# Substitutions in a minibinder against an Alienimonas 2Fe-2S ferredoxin

The target is a 2Fe-2S ferredoxin from Alienimonas.

Target sequence: MSESDDLDPKSAKKRDAAAKKAAKLRLTDAAVTVVLCADAKEAGCASASEMKASWKALRNLAKRSEKKGVRIAAVKSACVDVCKFGPLAQVHSARTAATGHGGGAWYGGCDPDTLERILAAHTEGGPEPSECRLDGGALADPDGVIDERARSDEEE

Starting binder sequence: SLRRRVARELGLPEYDVEIYPISPYAAFVLAFDKNDKMYLYLAHFRMRKGRVIPLRIIKAHQD

Predicted starting complex, target first:
């Protein structure tokens, strides 16, 4: 018998469902993770058409990368209210880990061609589109790019 | 713990929250609401001078 700490059937079922979803989304085994801020309902930083095109491009790029053996986790996120020239992308990879950018690299103006350049840099190691970096090319700290409300530590 | 902090921020029981680290400063979160519907979030925090700066949680999509 398995000696799981989660003998509650409801809790164990939820944990199993979460684990299966995480595996399908590649949340734990992707070489590159891209979070694209492209929710059309909050399209203040780009048109719905532009956001849709960038998301489609990212999905296609991820498929091509997977055929080459490099797995990409591609996820859309809600608007972070700092992207004035979206779509905005946040990227995590071995490259960001090696340079001490644990919060990832942030890019703006992420049209399909820009996303291709970003992914090539993070999967193949070439130059990135540094003109699109939002964090000054320096860092994993999105504080200057993302809403500062977290600094107040307000309780909900 | 990160799980506890994320659960508190989302207003959910700890056992309804699962954390999947991306890096030392970022994690995906799968969490269940009171109707047992599962949602994806990006949990994001910063380290400055060895301190953990307040957690930021953003809704994410694509399942």
């Amino acid at each position: 018998m398995s000696e799981s700490d989660d003998l509650d059937p409801k809790s164990a079922k939820k944990r199993d469902a979460a684990a299966k979803k995480a595996a399908k989304l590649r949340l734990t085994d992707a070489a590159v993770t891209v979070v694209l801020c492209a929710d059309a309902k909050e399209a203040g930083c780009a048109s719905a058409s532009e956001m849709k095109a960038s998301w489609k491009a990212l999905r296609n790029l991820a498929k091509r990368s997977e055929k080459k053996g490099v797995r990409i986790a591609a996820v859309k996120s809600a608007c972070v209210d700092v992207c004035k020239f979206g779509p905005l992308a946040q990227v995590h990879s071995a490259r960001t880990a090696a340079t001490g950018h644990g919060g990832g690299a942030w890019y703006g103006g992420c049209d399909p061609d820009t996303l291709e350049r970003i992914l090539a840099a993070h999967t193949e190691g070439g130059p990135e589109p540094s003109e699109c970096r939002l964090d000054g090319g320096a860092l994993a700290d999105p504080d200057g790019v993302i809403d500062e409300r977290a600094r107040s530590d307000e309780e909900e | 713990s990160l799980r506890r902090r994320v659960a508190r921020e989302l207003g959910l029981p700890e056992y309804d929250v699962e954390i999947y680290p991306i890096s030392p400063y970022a994690a995906f979160v799968l969490a269940f609401d009171k109707n047992d519907k599962m949602y994806l979030y990006l949990a994001h925090f910063r380290m400055r001078k060895g301190r953990v700066i307040p957690l930021r949680i953003i809704k994410a999509h694509q399942d």

All structures and binding changes here are computed predictions, not experimental observations.

## Ser23 to Ala, Leu40 to Arg, His44 to Arg

The binder is altered by Ser23 to Ala, Leu40 to Arg and His44 to Arg, and its predicted grip loosens sharply. In the starting design, Ser23 hydrogen-bonds to the backbone of target Gly102, while Leu40 and His44 rest against target Leu25 and Trp106. The mutant cannot be placed reliably on the target. Charged arginines plausibly suit those nonpolar partners poorly, though no substitution is tested alone. The starting design remains the parent sequence.

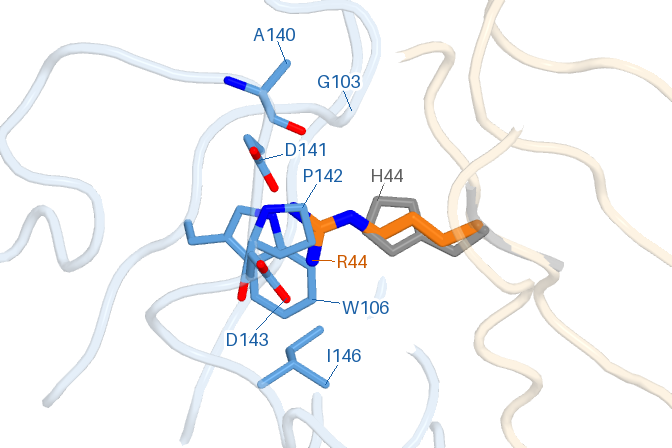
His44 to Arg, overlaid on the earlier design's pose near target Trp106 and Asp141, with the old side chain gray, the new one orange and target residues blue. In every panel, a dashed line is a polar contact in that particular model; only those that persist from model to model count as bonds in the text.

## Glu9 to Ala

Predicted binding, given Glu9 to Ala, stays level. Neither side chain makes lasting contact with the target from this spot on the binder's helix, so there is probably little to gain or lose, although the binder moves. Glu9 stays.

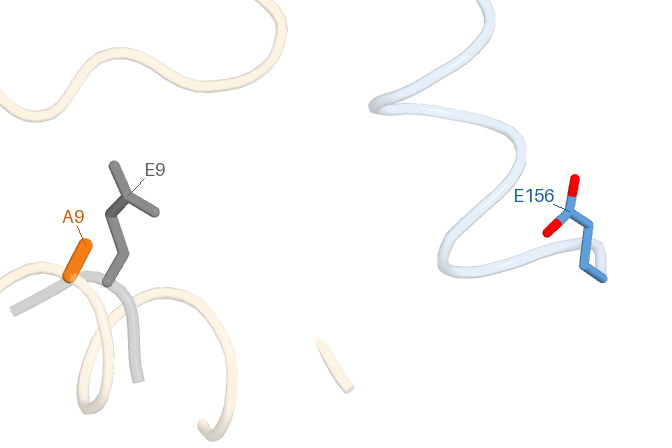
Glu9 to Ala, shown with target Glu156.

## Tyr15 to Phe, Ile22 to Met, Tyr25 to Val

The binding prediction for Tyr15 to Phe, Ile22 to Met and Tyr25 to Val is no change. In the first strand, methionine keeps isoleucine's contacts with target Thr33 and His92 and also reaches Val35. In the loops, Phe15 only grazes the target, as tyrosine does, and position 25 trades target Gly102 for Gly103. These look like equivalent ways to cover the surface, and none is kept.

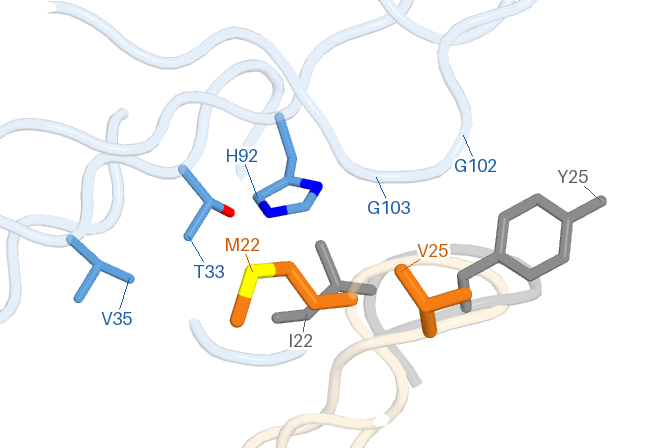
Ile22 to Met and Tyr25 to Val, with target Thr33, Val35, His92, Gly102 and Gly103.

## Phe28 to Tyr, Phe32 to Tyr, Arg56 to Ser

Introduce Phe28 to Tyr, Phe32 to Tyr and Arg56 to Ser, and you get a decline in predicted binding. Phe28, in the second strand, nestles among target Leu27, Thr33, Val35 and Val75. Tyrosine loses Val35, and binder Tyr20 and Leu30 come away from target Leu27. Tyr32 gains a hydrogen bond to the backbone of target Lys14 but leaves Ala18, while Ser56 gives up target Ile146. A hydroxyl in the largely nonpolar patch may be part of the cost. The mutant is dropped.

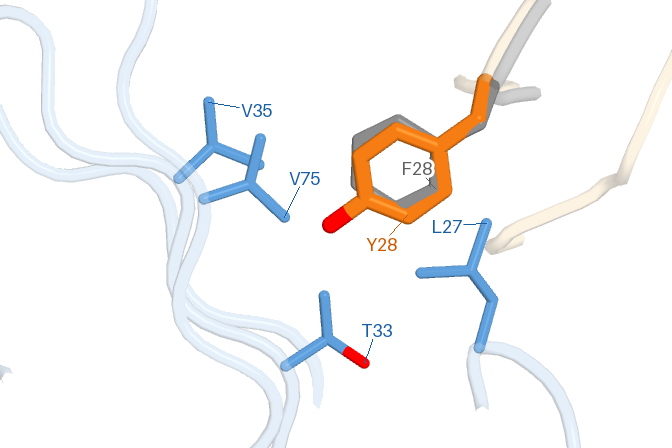
Phe28 to Tyr, with target Leu27, Thr33, Val35 and Val75.

## Tyr15 to Phe, Tyr20 to Arg, Lys59 to Arg

The binder takes Tyr15 to Phe, Tyr20 to Arg and Lys59 to Arg, and its modelled grip is much as it was. Arg20 still lies along target Ala22 and Thr28 but loses Leu27, and Phe15 remains peripheral. Position 59 keeps its main-chain hydrogen bond with target Ala78, which either side chain allows. The parent sequence stands.

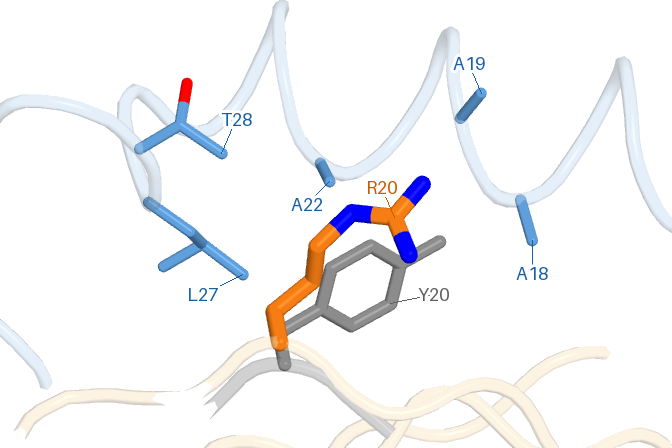
Tyr20 to Arg, with target Ala22, Leu27 and Thr28.

## Phe28 to Ser, Leu30 to Gly, Leu42 to Phe

With Phe28 to Ser, Leu30 to Gly and Leu42 to Phe, computed binding drops steeply. The original side chains cover a surface running from target Ala18 and Ala22 through Leu27 to Val35 and Val75, and the mutant finds no convincing bound position. Serine and glycine probably hollow out this hydrophobic center, though the effect of Phe42 cannot be separated. Nothing is carried forward.

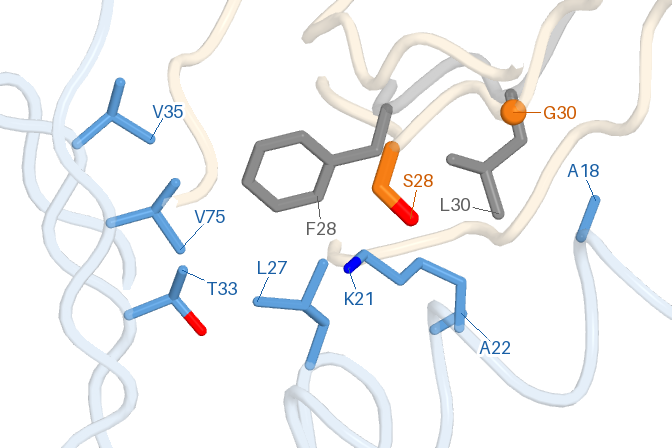
Phe28 to Ser and Leu30 to Gly, with target Ala18, Ala22, Leu27, Val35 and Val75.

## Tyr15 to Ser, Asp36 to Glu, Gln62 to Tyr

For Tyr15 to Ser, Asp36 to Glu and Gln62 to Tyr, the prediction is unchanged binding. The longer acid at 36 moves its salt bridge from target Lys14 to Lys10, position 62 leaves target Trp55 for Lys21 and Leu25, and Ser15 still skims target Ser11. The exchanges seem to balance, and none is adopted.

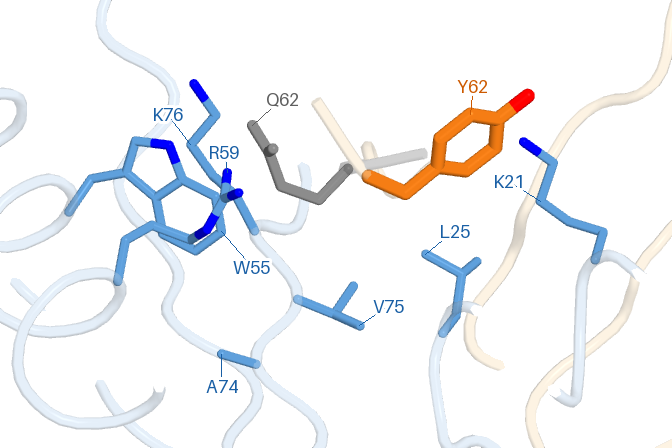
Gln62 to Tyr, with target Lys21, Leu25 and Trp55.

## Arg56 to Val

Introduce Arg56 to Val and you get no shift in expected binding. In the fourth strand, the short valine loses arginine's contact with target Ile146, and binder Ala60 and Gln62 lose target Ser77 and Trp55. Those contacts apparently contribute little. Arg56 stays.

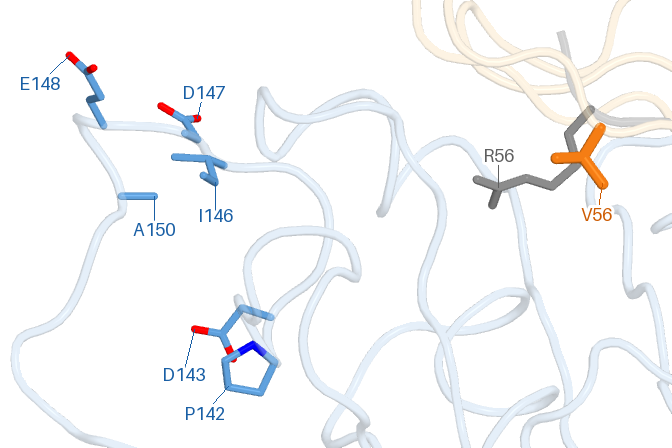
Arg56 to Val, with target Asp143, Ile146 and Asp147.

## Gln62 to Tyr

The binder is altered by Gln62 to Tyr alone, which leaves its predicted grip as it was. The side chain again swaps target Trp55 for Lys21 and Leu25. This suggests that the tyrosine is also neutral in the earlier triple mutant, and it is not kept.

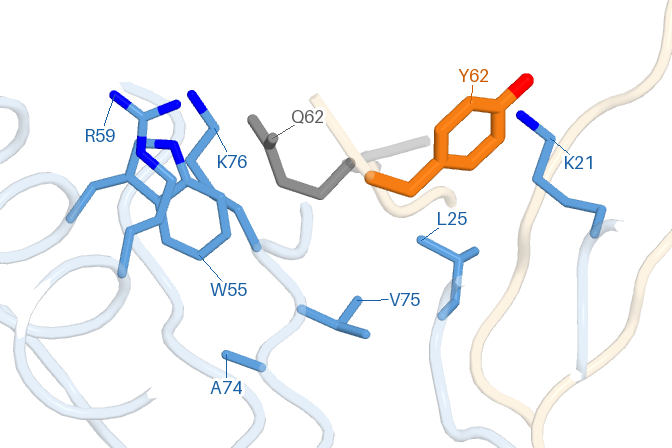
Gln62 to Tyr, with target Lys21, Leu25, Trp55 and Val75.

## Glu18 to Trp, Tyr25 to His, Leu42 to Tyr

Predicted binding, given Glu18 to Trp, Tyr25 to His and Leu42 to Tyr, rises. From the third strand, Leu42 meets only target Val35; tyrosine keeps that contact and hydrogen-bonds to target Gln90 and His92. Its ring and hydroxyl seem well matched to a nonpolar patch with a polar rim. Trp18 adds target Arg15, His25 adds target Gly103, and binder Ser23 gains a hydrogen bond to target His92, so the credit may be shared. This mutant becomes the parent sequence.

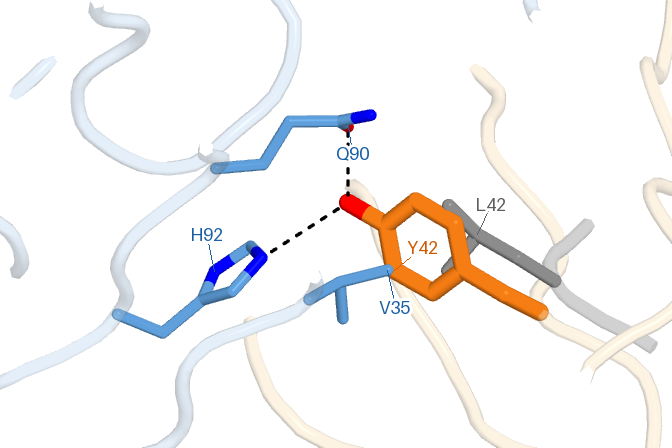
Leu42 to Tyr, with target Val35, Gln90 and His92.

## Gln62 to Ile

The binding prediction for Gln62 to Ile is a gain. In the current parent sequence, Gln62 hydrogen-bonds to the backbone of target Leu25 and Ala74 and leans on Leu25 and Val75. Isoleucine retains only Val75, and binder Arg56 loses a salt bridge to target Asp81, so the contacts do not explain the result. Since tyrosine is neutral in the earlier background, a compact aliphatic group may simply suit this spot. Ile62 is carried forward.

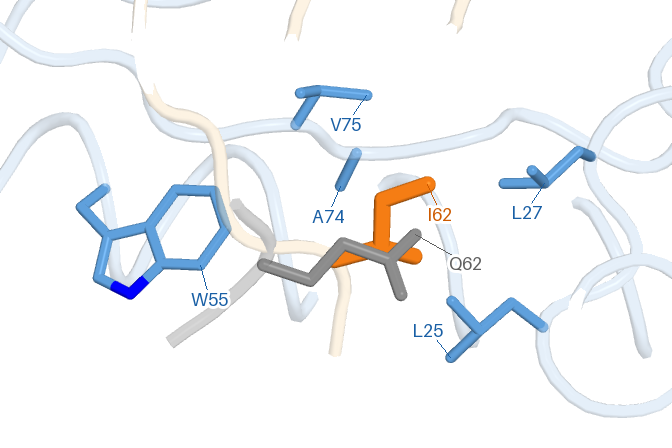
Gln62 to Ile, with target Leu25, Ala74 and Val75.

## Tyr15 to Gln, Met38 to Asp, His61 to Val

Bring in Tyr15 to Gln, Met38 to Asp and His61 to Val, and you get no shift in modelled binding. Asp38 gives up target Ala17 and Ala18 but forms a salt bridge with Lys21. Val61 preserves the main-chain bond to target Lys76, and Gln15 stays marginal. As the binder resettles, its Asp63 pairs with the backbone of target Ala74, while its Phe32 and Asp36 lose interactions with target Lys14. Gains and losses may cancel, and the parent sequence stands.

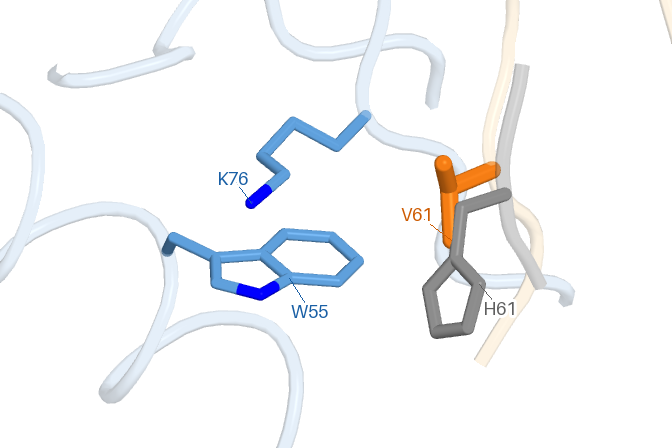
His61 to Val, with target Trp55 and Lys76.

## Arg3 to Leu

The binder takes Arg3 to Leu, and its computed grip holds steady. Neither residue at this helix position engages the target consistently. Contacts appearing elsewhere, including a hydrogen bond from binder His44 to target Gln90, bring no evident benefit. Arg3 stays.

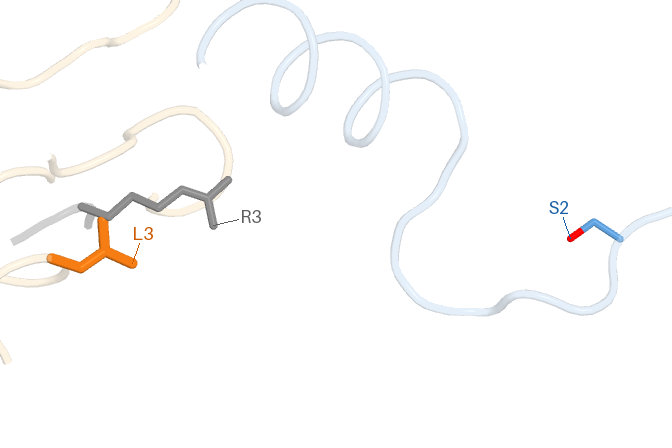
Arg3 to Leu, shown with target Ser2.

## Tyr42 to Trp, Lys49 to Ile, Ile58 to Leu

With Tyr42 to Trp, Lys49 to Ile and Ile58 to Leu, predicted binding rises. Tryptophan spreads across target Thr33, Val35, Gln90 and His92, keeping the hydrogen bond to Gln90 but not to His92. Ile49 reaches target Gly136 from a loop where lysine has no stable partner, and position 58 moves from target Ala78 and Val80 to Ser77. The broader ring may bury more surface, but the whole binder also repositions and no substitution is isolated. All three enter the parent sequence.

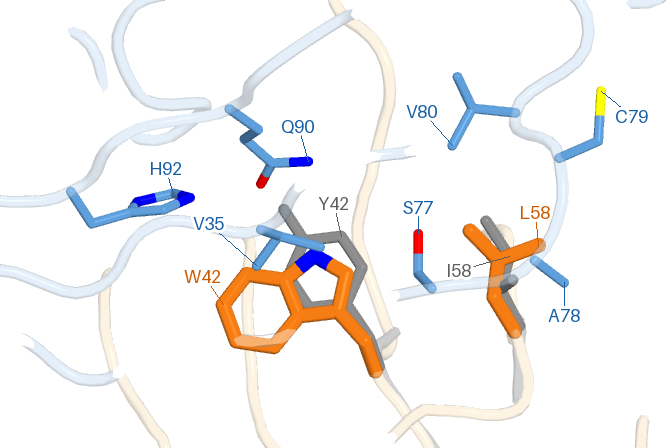
Tyr42 to Trp and Ile58 to Leu, with target Val35, Ser77, Ala78, Gln90 and His92.

## Asp36 to Glu, Arg48 to Leu, Arg56 to Tyr

For Asp36 to Glu, Arg48 to Leu and Arg56 to Tyr, the computed verdict is no change in binding. Positions 36 and 56 lose their salt bridges to target Lys14 and Asp81, Tyr56 settles against target Val80, and position 48 loses only a glancing contact. Such ion pairs often yield little because water competes for the charges, which may apply here. The mutant is set aside.

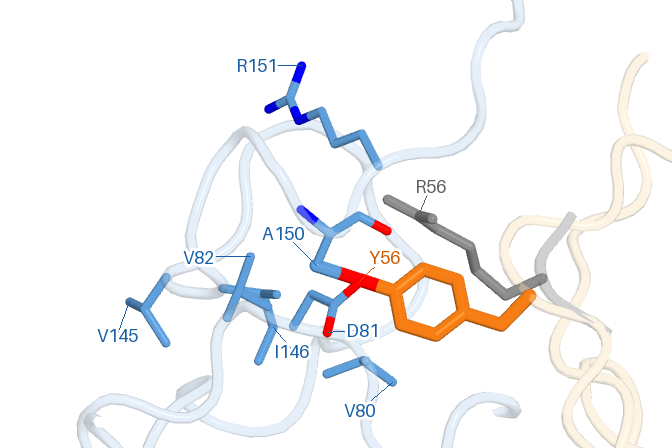
Arg56 to Tyr, with target Val80 and Asp81.

## Tyr15 to Lys, Leu40 to Ser, Pro54 to Leu

Introduce Tyr15 to Lys, Leu40 to Ser and Pro54 to Leu, and you get a large decline in predicted binding. In the parent sequence, Tyr15 now lies against target Lys10 and Ser11, Leu40 against target Leu27, and Pro54 against target Asp147. None of the replacements holds a contact. Serine probably leaves a gap in the hydrophobic center, and lysine, unlike the uncharged residues tolerated earlier at 15, may be repelled by the target's basic helix. The mutant is discarded.

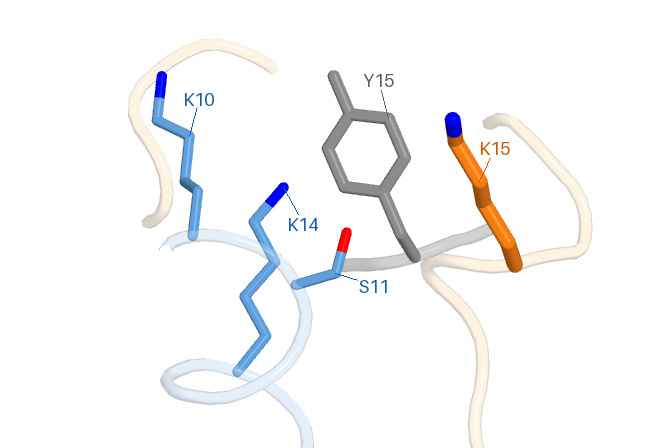
Tyr15 to Lys, with target Lys10, Ser11 and Lys14.

## Ile49 to Ala, Pro54 to Glu, Arg56 to Phe

The binder is altered by Ile49 to Ala, Pro54 to Glu and Arg56 to Phe, and its expected grip is about the same. The loop positions 49 and 54 release target Gly136 and Asp147, while position 56 exchanges its salt bridge to target Asp81 for contact with Val80. Both loop contacts therefore look dispensable, hinting that other positions drive the earlier results involving them. The parent sequence is retained.

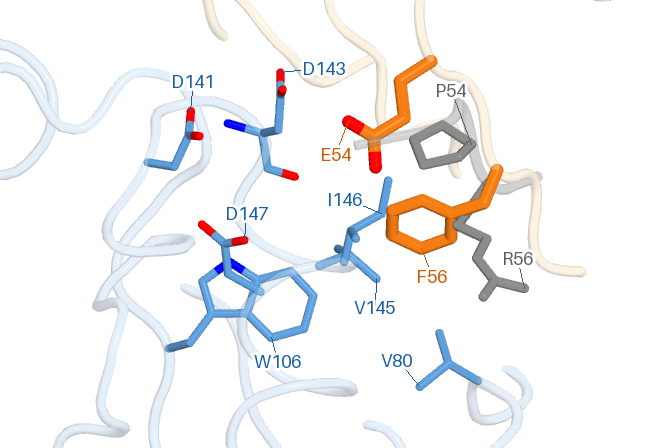
Arg56 to Phe and Pro54 to Glu, with target Val80, Ile146 and Asp147.

## Ala26 to Ile, Phe45 to Tyr, Met47 to Ser

Modelled binding, given Ala26 to Ile, Phe45 to Tyr and Met47 to Ser, drops. Ile26 presses on target His92, which alanine only brushes, while positions 45 and 47 hardly engage the target. Binder Trp42 loses target Thr33 and its hydrogen bond to Gln90, bonding to Ser77 instead, and binder His25 loses its main-chain bond to target Gly102. Crowding by isoleucine is a plausible but unproven cause. None is kept.

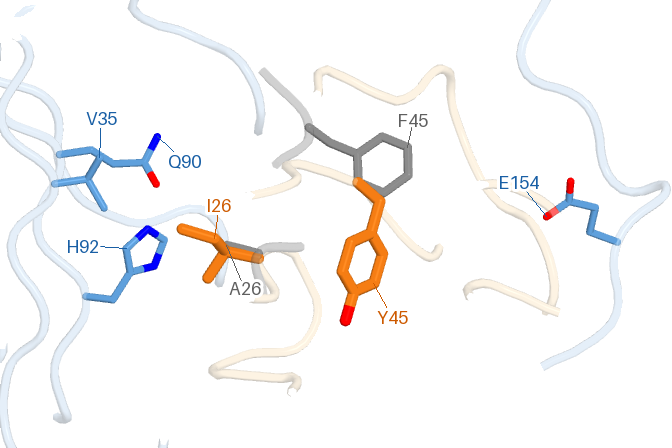
Ala26 to Ile and Phe45 to Tyr, with target Val35, Gln90 and His92.

## Pro54 to Ile, His61 to Arg, Ile62 to Asn

The binding prediction for Pro54 to Ile, His61 to Arg and Ile62 to Asn is a loss. Arg61 keeps the main-chain bond and gains a salt bridge to target Asp39, but leaves Trp55 and approaches the like charges of target Lys41 and Lys76. Where Ile62 now touches target Leu25, Leu27 and Val75, asparagine retains only Leu25, and Ile54 loses target Asp147. Repulsion and poorer hydrophobic burial may both contribute. The parent sequence stands.

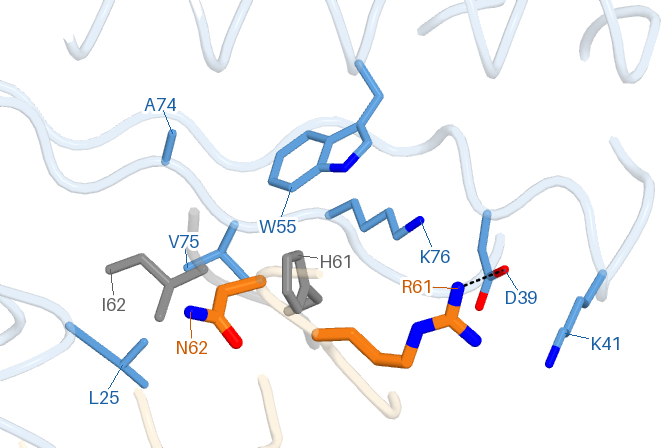
Ile62 to Asn and His61 to Arg, with target Leu25, Asp39, Lys41, Val75 and Lys76.

## What this target wants from a binder

The best design carries Glu18 to Trp, Tyr25 to His, Leu42 to Trp, Lys49 to Ile, Ile58 to Leu and Gln62 to Ile. It is predicted to bind far better than the starting design, through a confidently modelled interface.

Final binder sequence: SLRRRVARELGLPEYDVWIYPISPHAAFVLAFDKNDKMYLYWAHFRMRIGRVIPLRILKAHID

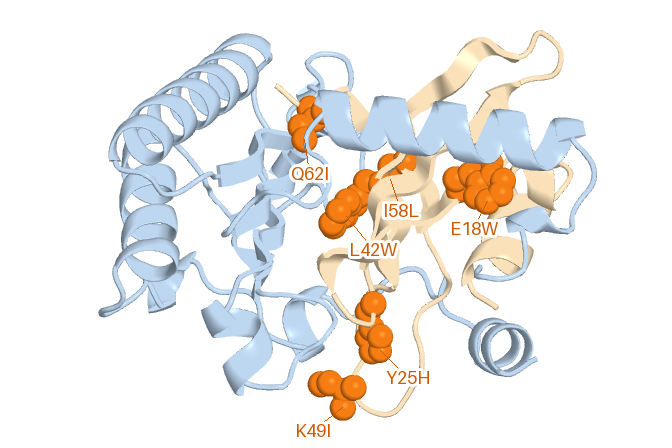
The final complex, with the target pale blue, the binder pale orange and side chains that differ from the start as orange spheres.

The predictions favor a hydrophobic sheet face, with binder Phe28, Leu30 and Leu40 gathered around target Leu27. Every large loss includes a small or charged replacement in this group, although always alongside other substitutions. At binder position 42 they favor a large aromatic that can cover target Val35 and hydrogen-bond to Gln90, probably with a small residue at binder position 26. Trp18 against the target's helix and His25 beside target Gly102 also belong to a favorable combination.

Along the fourth strand, binder residues 59 and 61 pair with the backbone of target Ala78 and Lys76. Isoleucine is favored at 62, against target Val75, and is the only gain traced to a single substitution.

The helix positions tried, the loop contacts at 49 and 54 and the salt bridges at 36 and 56 appear negotiable. The predictions argue against making the binder's hydrophobic center smaller or more polar, adding bulk beside target His92, or placing positive charge at binder positions 15 and 61, close to the target's lysines.